# A minibinder against a ChsH2 zinc ribbon protein

## The target surface

The binder covered a set of strands and adjoining loops on a ChsH2 rubredoxin-like zinc ribbon domain-containing protein from Hyphomicrobiales. This surface mixed hydrophobic side chains with polar groups and a few charges.

Target sequence: MTPGIPLSRCTGCGTGFFPHRLICPRCGEASWQTDRVEAGVVEQMTTVRYAAGRDRWEPRYIACVRTSEGQVINAGLEEPLPEQTAVRLFDRDGCPIARRALG

Starting minibinder, 93 residues: GKSLEEKAIELMIELSRILEEISKKKEVSLEDFKEEIRELRKKYGKEKLLANIIDNLLEAENKAEIRYILKEFQEMFGADFLIFFKIFLFAHQ

Predicted complex (target, then binder):
Amino acid sequence: MTPGIPLSRCTGCGTGFFPHRLICPRCGEASWQTDRVEAGVVEQMTTVRYAAGRDRWEPRYIACVRTSEGQVINAGLEEPLPEQTAVRLFDRDGCPIARRALG
Amino acid sequence: GKSLEEKAIELMIELSRILEEISKKKEVSLEDFKEEIRELRKKYGKEKLLANIIDNLLEAENKAEIRYILKEFQEMFGADFLIFFKIFLFAHQ
Repeated sequence: MTPGIPLSRCTGCGTGFFPHRLICPRCGEASWQTDRVEAGVVEQMTTVRYAAGRDRWEPRYIACVRTSEGQVINAGLEEPLPEQTAVRLFDRDGCPIARRALG
Repeated sequence: GKSLEEKAIELMIELSRILEEISKKKEVSLEDFKEEIRELRKKYGKEKLLANIIDNLLEAENKAEIRYILKEFQEMFGADFLIFFKIFLFAHQ
């Protein structure tokens, strides 16, 4: 896992997106700058206990996280975290992972 | 009412059905896909987590972006979402 997630910032309008877009949804430009974002706050989370056709079941934890840059992204959690928990963001093979920020 | 977990599972089942139906077509229209996704936005859009998932799909400008978004969800949801992702990939590659 790598610290931070790669936010794509449109150089035409300055809006940041994750995951990356090829064409900016806001202004239509295709010119991008990468900013890494390492911090956020959990806004909503749930446990998913869905198992279809599996021999072994385990829960998954998913959240939407507001980054320090202000956009909302989806992230996996390694444990349940209350809403409004401050987190650090990591990139695991293109998937954002959030962990409780160390106090 | 239904819990956020129940709604998230329903959304995944609906996405799987949409992807399966579209995968049976020889040509996949991005707009046909988005028409189905807009109905999901109406059903689940009051939950911030689910709305964000749906809006990423609606904002995609091409199938490559859709595949990238679905790969991200595969990592978050684990093996259950892998079934949806495999169906989409096999049908369109």

All structures were modelled, and all binding outcomes were predicted from them rather than measured. Each round mutated the best design so far, called the template. Residues belong to the binder unless identified as the target's.

## Helices 3 and 4

Round 1 introduced E72F, and predicted affinity increased over the starting design. On helix 4, Glu72 had rested against target Pro96. Phe72 kept that contact and reached target Phe18 and Pro19, suggesting that this nonpolar patch suited an aromatic ring better than a carboxylate. The variant became the template.

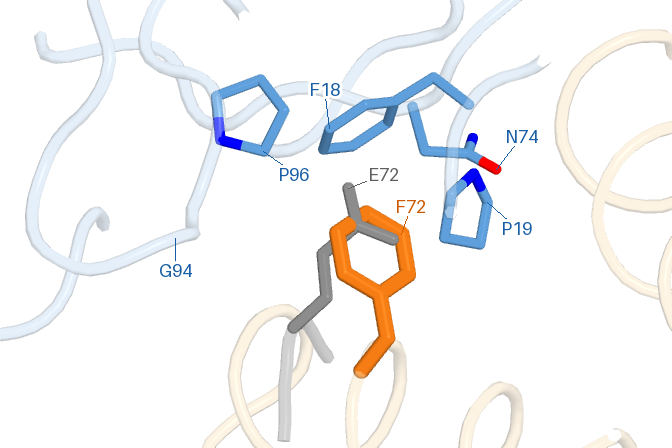
E72F beside target Phe18, Pro19 and Pro96, with the old side chain gray, the new one orange and target residues blue. These views use one predicted model apiece and draw its polar contacts as dashes; some don't hold up in repeat predictions, and the text doesn't count them.

With E59S and I69W introduced in round 2, modelled affinity fell sharply. Ser59 on helix 3 lost the glutamate's salt bridge to target Arg21, while Trp69 on helix 4 found no stable contact where isoleucine had grazed target Pro19 and Arg21. The binder also shifted. Lost charge pairing or added bulk could have been responsible.

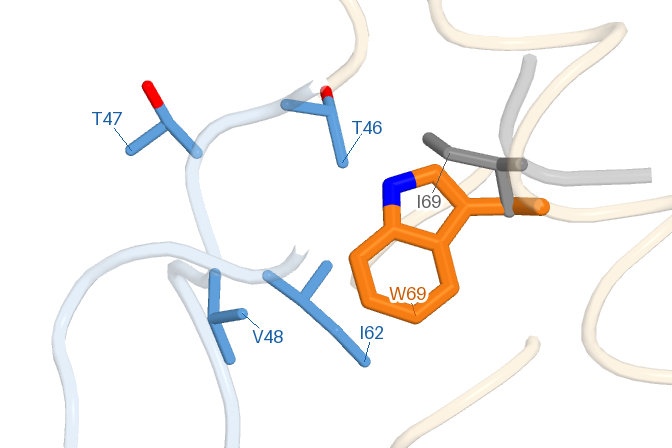
I69W with target Thr46, Thr47, Val48 and Ile62, the template overlaid on the variant's pose.

According to the round 3 prediction, L49F made the binder far worse at holding the target. Leu49 on helix 3 had nestled among target Gln44, Met45, Ile62, Ala63 and Cys64, with a backbone hydrogen bond to that glutamine. The variant could not be placed reliably, perhaps because a rigid ring did not fit this site.

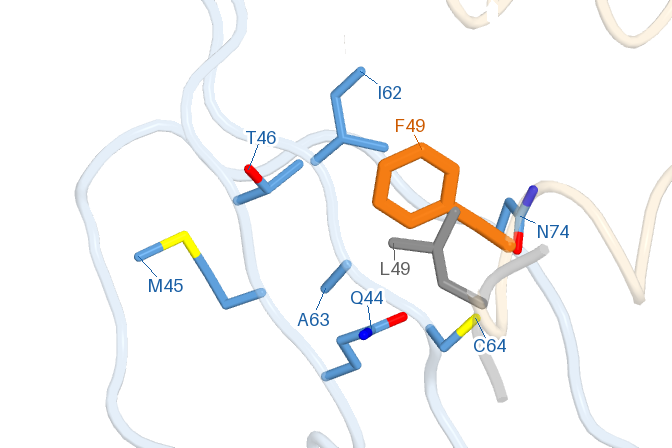
L49F among target Gln44, Ile62, Ala63 and Cys64.

In round 4, M76T was likely neutral for binding, and the template stayed. Met76 on helix 4 had lain against target Asn74 and Ala75, whereas the shorter threonine met target Ile62. Gains and losses elsewhere may have balanced out.

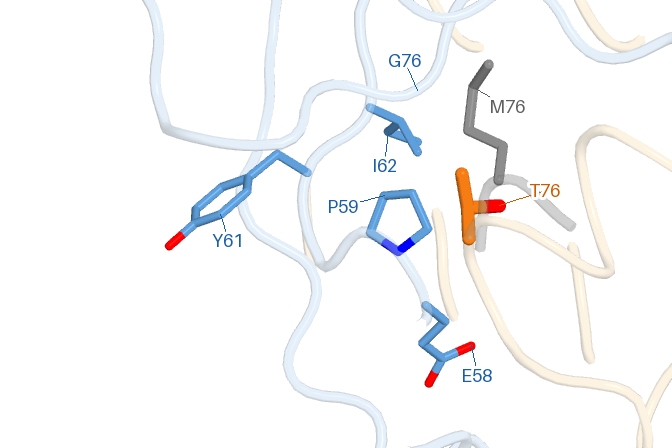
M76T near target Tyr61, Ile62 and Gly76, the template overlaid on the variant's pose.

## The binder's loops and neighbouring helices

Round 5 evaluated A79P and D80E, and the computed call was neutral. Both loop positions had been peripheral. Pro79 only brushed target Arg60, and the longer Glu80 settled against target Ala52, apparently adding little. Neither was kept.

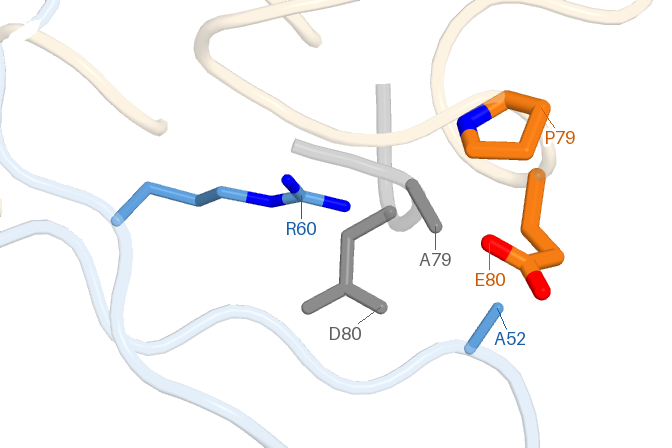
A79P and D80E near target Ala52 and Arg60, the template overlaid on the variant's pose.

Following L49S, Y68N and D80L in round 6, predicted affinity decreased greatly, and no dependable binding arrangement emerged. Tyr68 and Asp80 had made only glancing contacts, so exchanging the well-packed Leu49 for a small polar serine was the likeliest cause, though it was not isolated.

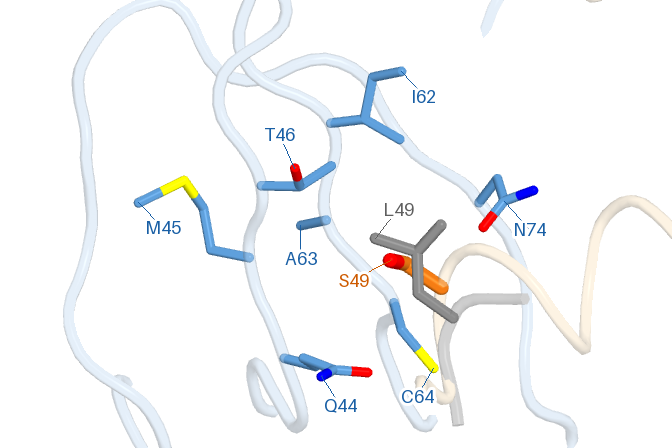
L49S among target Gln44, Ile62, Ala63 and Cys64.

With N52E and E61I in round 7, expected affinity fell steeply. Asn52 on helix 3 had touched target Val72 and hydrogen-bonded to target Asn74, while loop residue Glu61 had leaned on target Ile23. The binder's placement became uncertain. A charge against the strands may have been costly, but the two effects could not be separated.

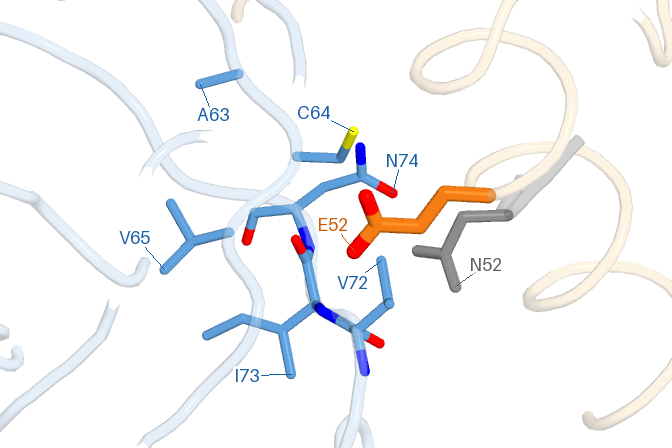
N52E near target Val72, Ile73 and Asn74, the variant overlaid on the template's pose.

The round 8 prediction was that E47M, F72L and E75W made the binder worse at holding the target. Met47 lost the loop's hydrogen bond to target Gln44. Leu72 touched target Pro19 and Cys95 but gave up target Phe18 and Pro96. New packing between Trp75 and target Cys95 apparently did not compensate.

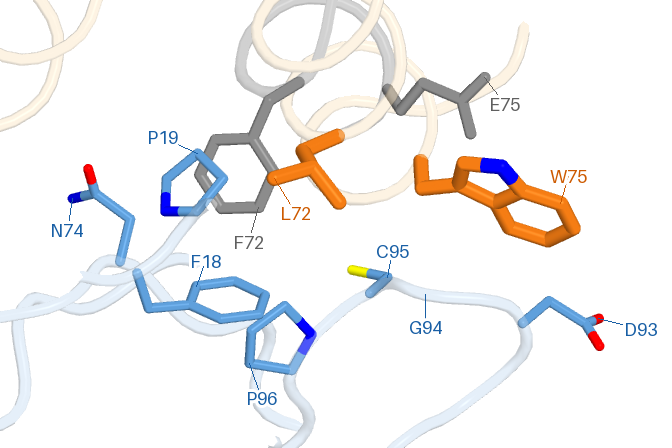
F72L and E75W with target Phe18, Pro19, Cys95 and Pro96.

In round 9, K48P and E75K were predicted to benefit binding. At the start of helix 3, Pro48 rested on target Gln44, giving up the lysine's backbone hydrogen bond to it and a salt bridge to target Glu43. On helix 4, Lys75 hydrogen-bonded to the backbone of target Asp93, where glutamate had lacked a steady partner. That bond or proline's rigidity may have helped, and both mutations entered the template.

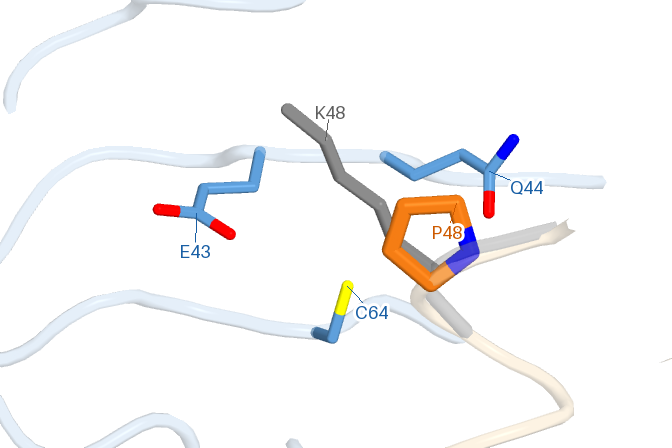
K48P beside target Glu43, Gln44 and Cys64.

E47I and Y68R were evaluated in round 10, and the prediction was neutral. Ile47 could not keep the hydrogen bond to target Gln44, and position 68 on helix 4 traded target Pro19 for target Leu22. The Glu47 bond therefore seemed dispensable here. The template was unchanged.

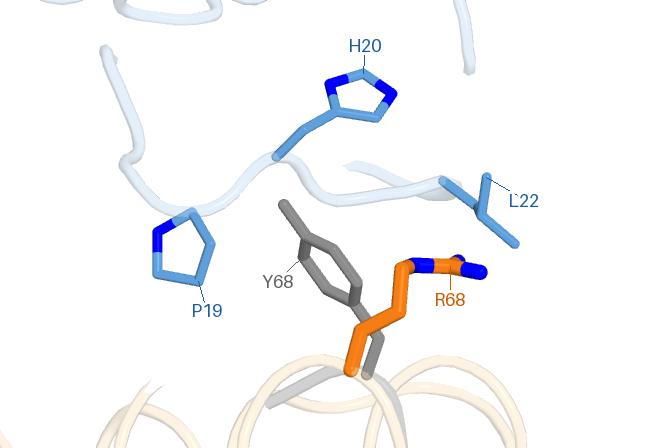
Y68R near target Pro19, His20 and Leu22.

## Along the target's strands

Following I9V, L49R and E59D in round 11, computed affinity decreased severely, and the model gave no trustworthy complex. Ile9 on helix 1 had only skimmed the target. Arginine brought a long, charged chain to the largely nonpolar Leu49 site, a plausible cause, although the shorter Asp59 might also have struggled to reach target Arg21.

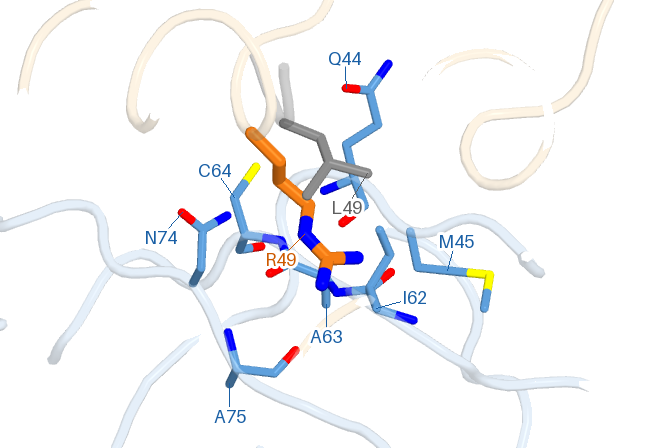
L49R among target Gln44, Ile62 and Cys64, the variant overlaid on the template's pose.

With E5K and E65S in round 12, predicted affinity dropped far below the template's. Glu5 on helix 1 had made a backbone hydrogen bond to target Thr46 and a salt bridge to target Arg49. Lysine lost both, possibly through charge repulsion. On helix 4, the short Ser65 lost the glutamate's hydrogen bonds to the backbone of target Leu22 and Ile23. Either set of losses could have mattered.

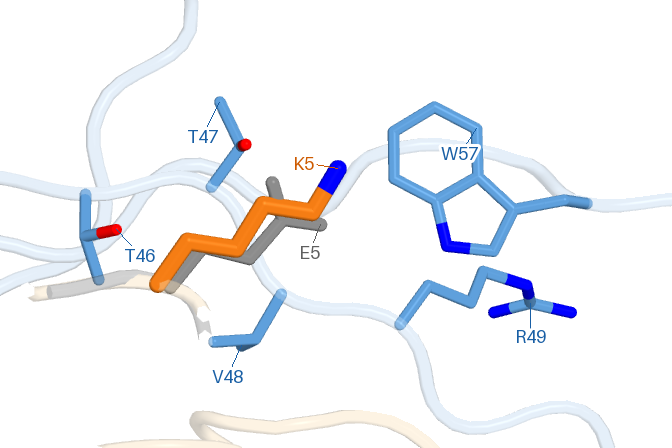
E5K beside target Thr46, Thr47, Val48 and Arg49.

According to the round 13 prediction, N52V left the binder no better or worse at holding the target. Valine surrendered the hydrogen bond to target Asn74 but lay along target Val72, Ile73 and Asn74, so packing seemed to offset the lost bond. The variant was not adopted.

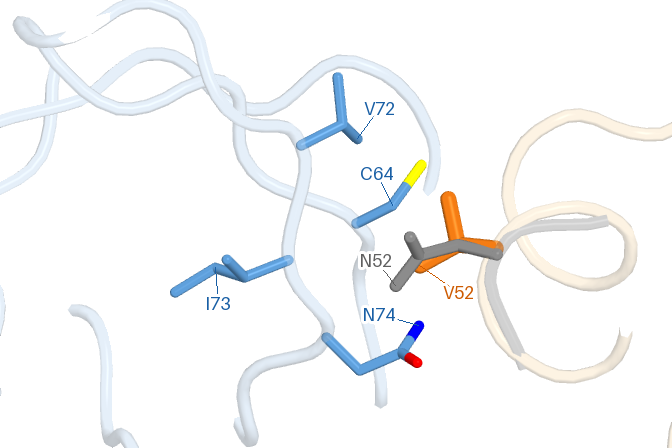
N52V against target Val72, Ile73 and Asn74.

In round 14, N52V, E61R and M76I were together predicted to be beneficial. Val52 packed as in round 13. Arg61 kept the contact with target Ile23 and donated a hydrogen bond to the backbone of target Cys24. The branched Ile76 retained target Asn74 and Ala75 and added target Cys95 and Pro96. Since N52V alone had been neutral, the gain probably involved one or both of its partners. All three were carried forward.

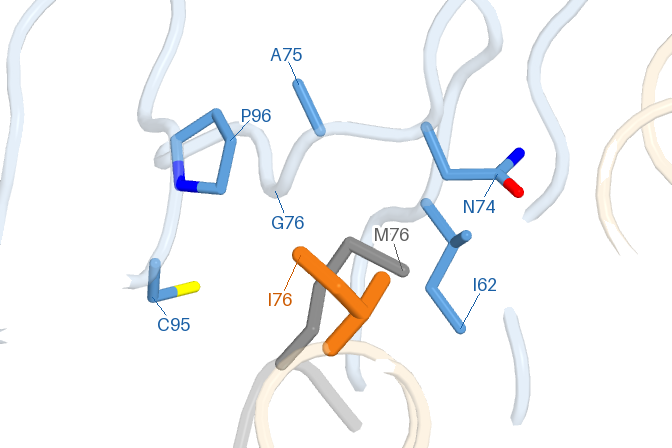
M76I among target Asn74, Ala75, Cys95 and Pro96.

Round 15 evaluated V52W and N56D, and the computed call was strongly unfavorable. Val52 had sat close against a target strand, and Asn56, a turn along helix 3, had hydrogen-bonded to target Arg21. The variant found no convincing position. Crowding by tryptophan was plausible, but a cost from aspartate could not be excluded.

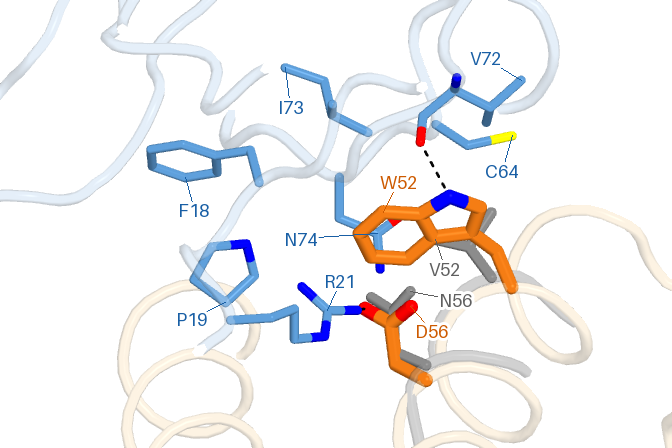
V52W and N56D with target Arg21, Val72, Ile73 and Asn74.

## Helices 4 and 5

Following F84Y in round 16, predicted affinity was maintained. Neither ring at this helix 5 position engaged the target steadily, so the added hydroxyl presumably had little to offer. The template kept Phe84.

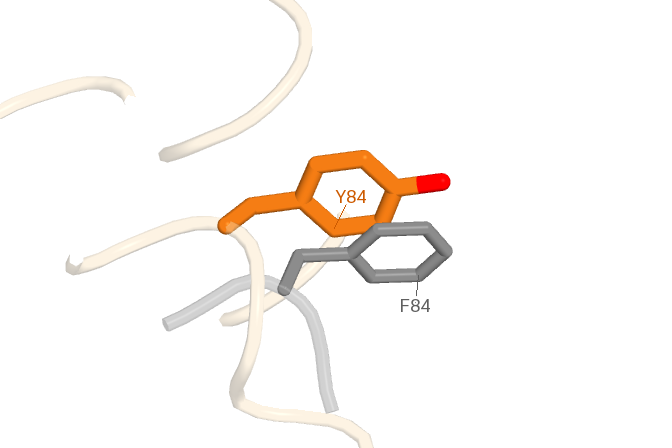
F84Y, with no target residue near enough to be drawn.

With Y68M and F77W introduced in round 17, modelled affinity rose. On helix 4, Met68 lay against target Leu22, where tyrosine had touched target His20. Trp77 preserved the contact with target Ile62 and the backbone hydrogen bond to target Tyr50, adding packing against target Val48 and a hydrogen bond to target Asn74. A larger ring bearing a donor seemed suited to this mixed surface, though Met68 may have shared the credit. Both were kept.

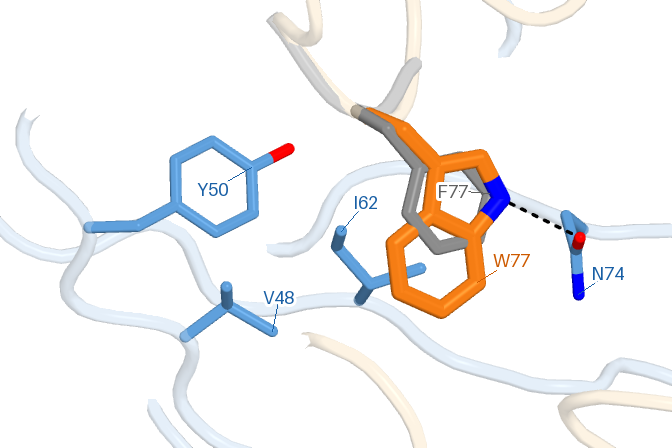
F77W among target Val48, Tyr50, Ile62 and Asn74.

## The whole interface

Round 17 gave the best design overall, predicted to bind far better than the start, with a confidently modelled interface. It carried K48P, N52V, E61R, Y68M, E72F, E75K, M76I and F77W.

Final sequence: GKSLEEKAIELMIELSRILEEISKKKEVSLEDFKEEIRELRKKYGKEPLLAVIIDNLLEARNKAEIRMILKFFQKIWGADFLIFFKIFLFAHQ

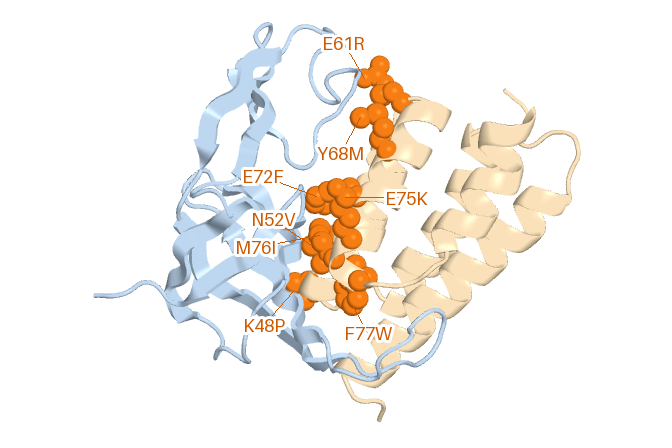
The final complex, with the target pale blue, the binder pale orange and side chains that differ from the start as orange spheres.

The predictions favored a hydrophobic centre: Leu49 against target Ile62, Ala63 and Cys64, and an aromatic ring at 72 against target Phe18, Pro19 and Pro96. Phe72 was the only gain isolated by a single mutation. Position 52 accepted compact, uncharged asparagine or valine. In combinations, the models also favored Pro48, hydrophobic Met68, Ile76 and Trp77, and long donors at 61 and 75 that reached the target's backbone.

Around that centre, the predictions favored keeping Glu5 beside target Thr46 and Arg49, Asn56 and Glu59 at target Arg21, and Glu65 at the backbone of target Leu22 and Ile23. They disfavored every variant that replaced Leu49, put charge or bulk at 52, or altered those polar anchors, although only L49F was tested alone.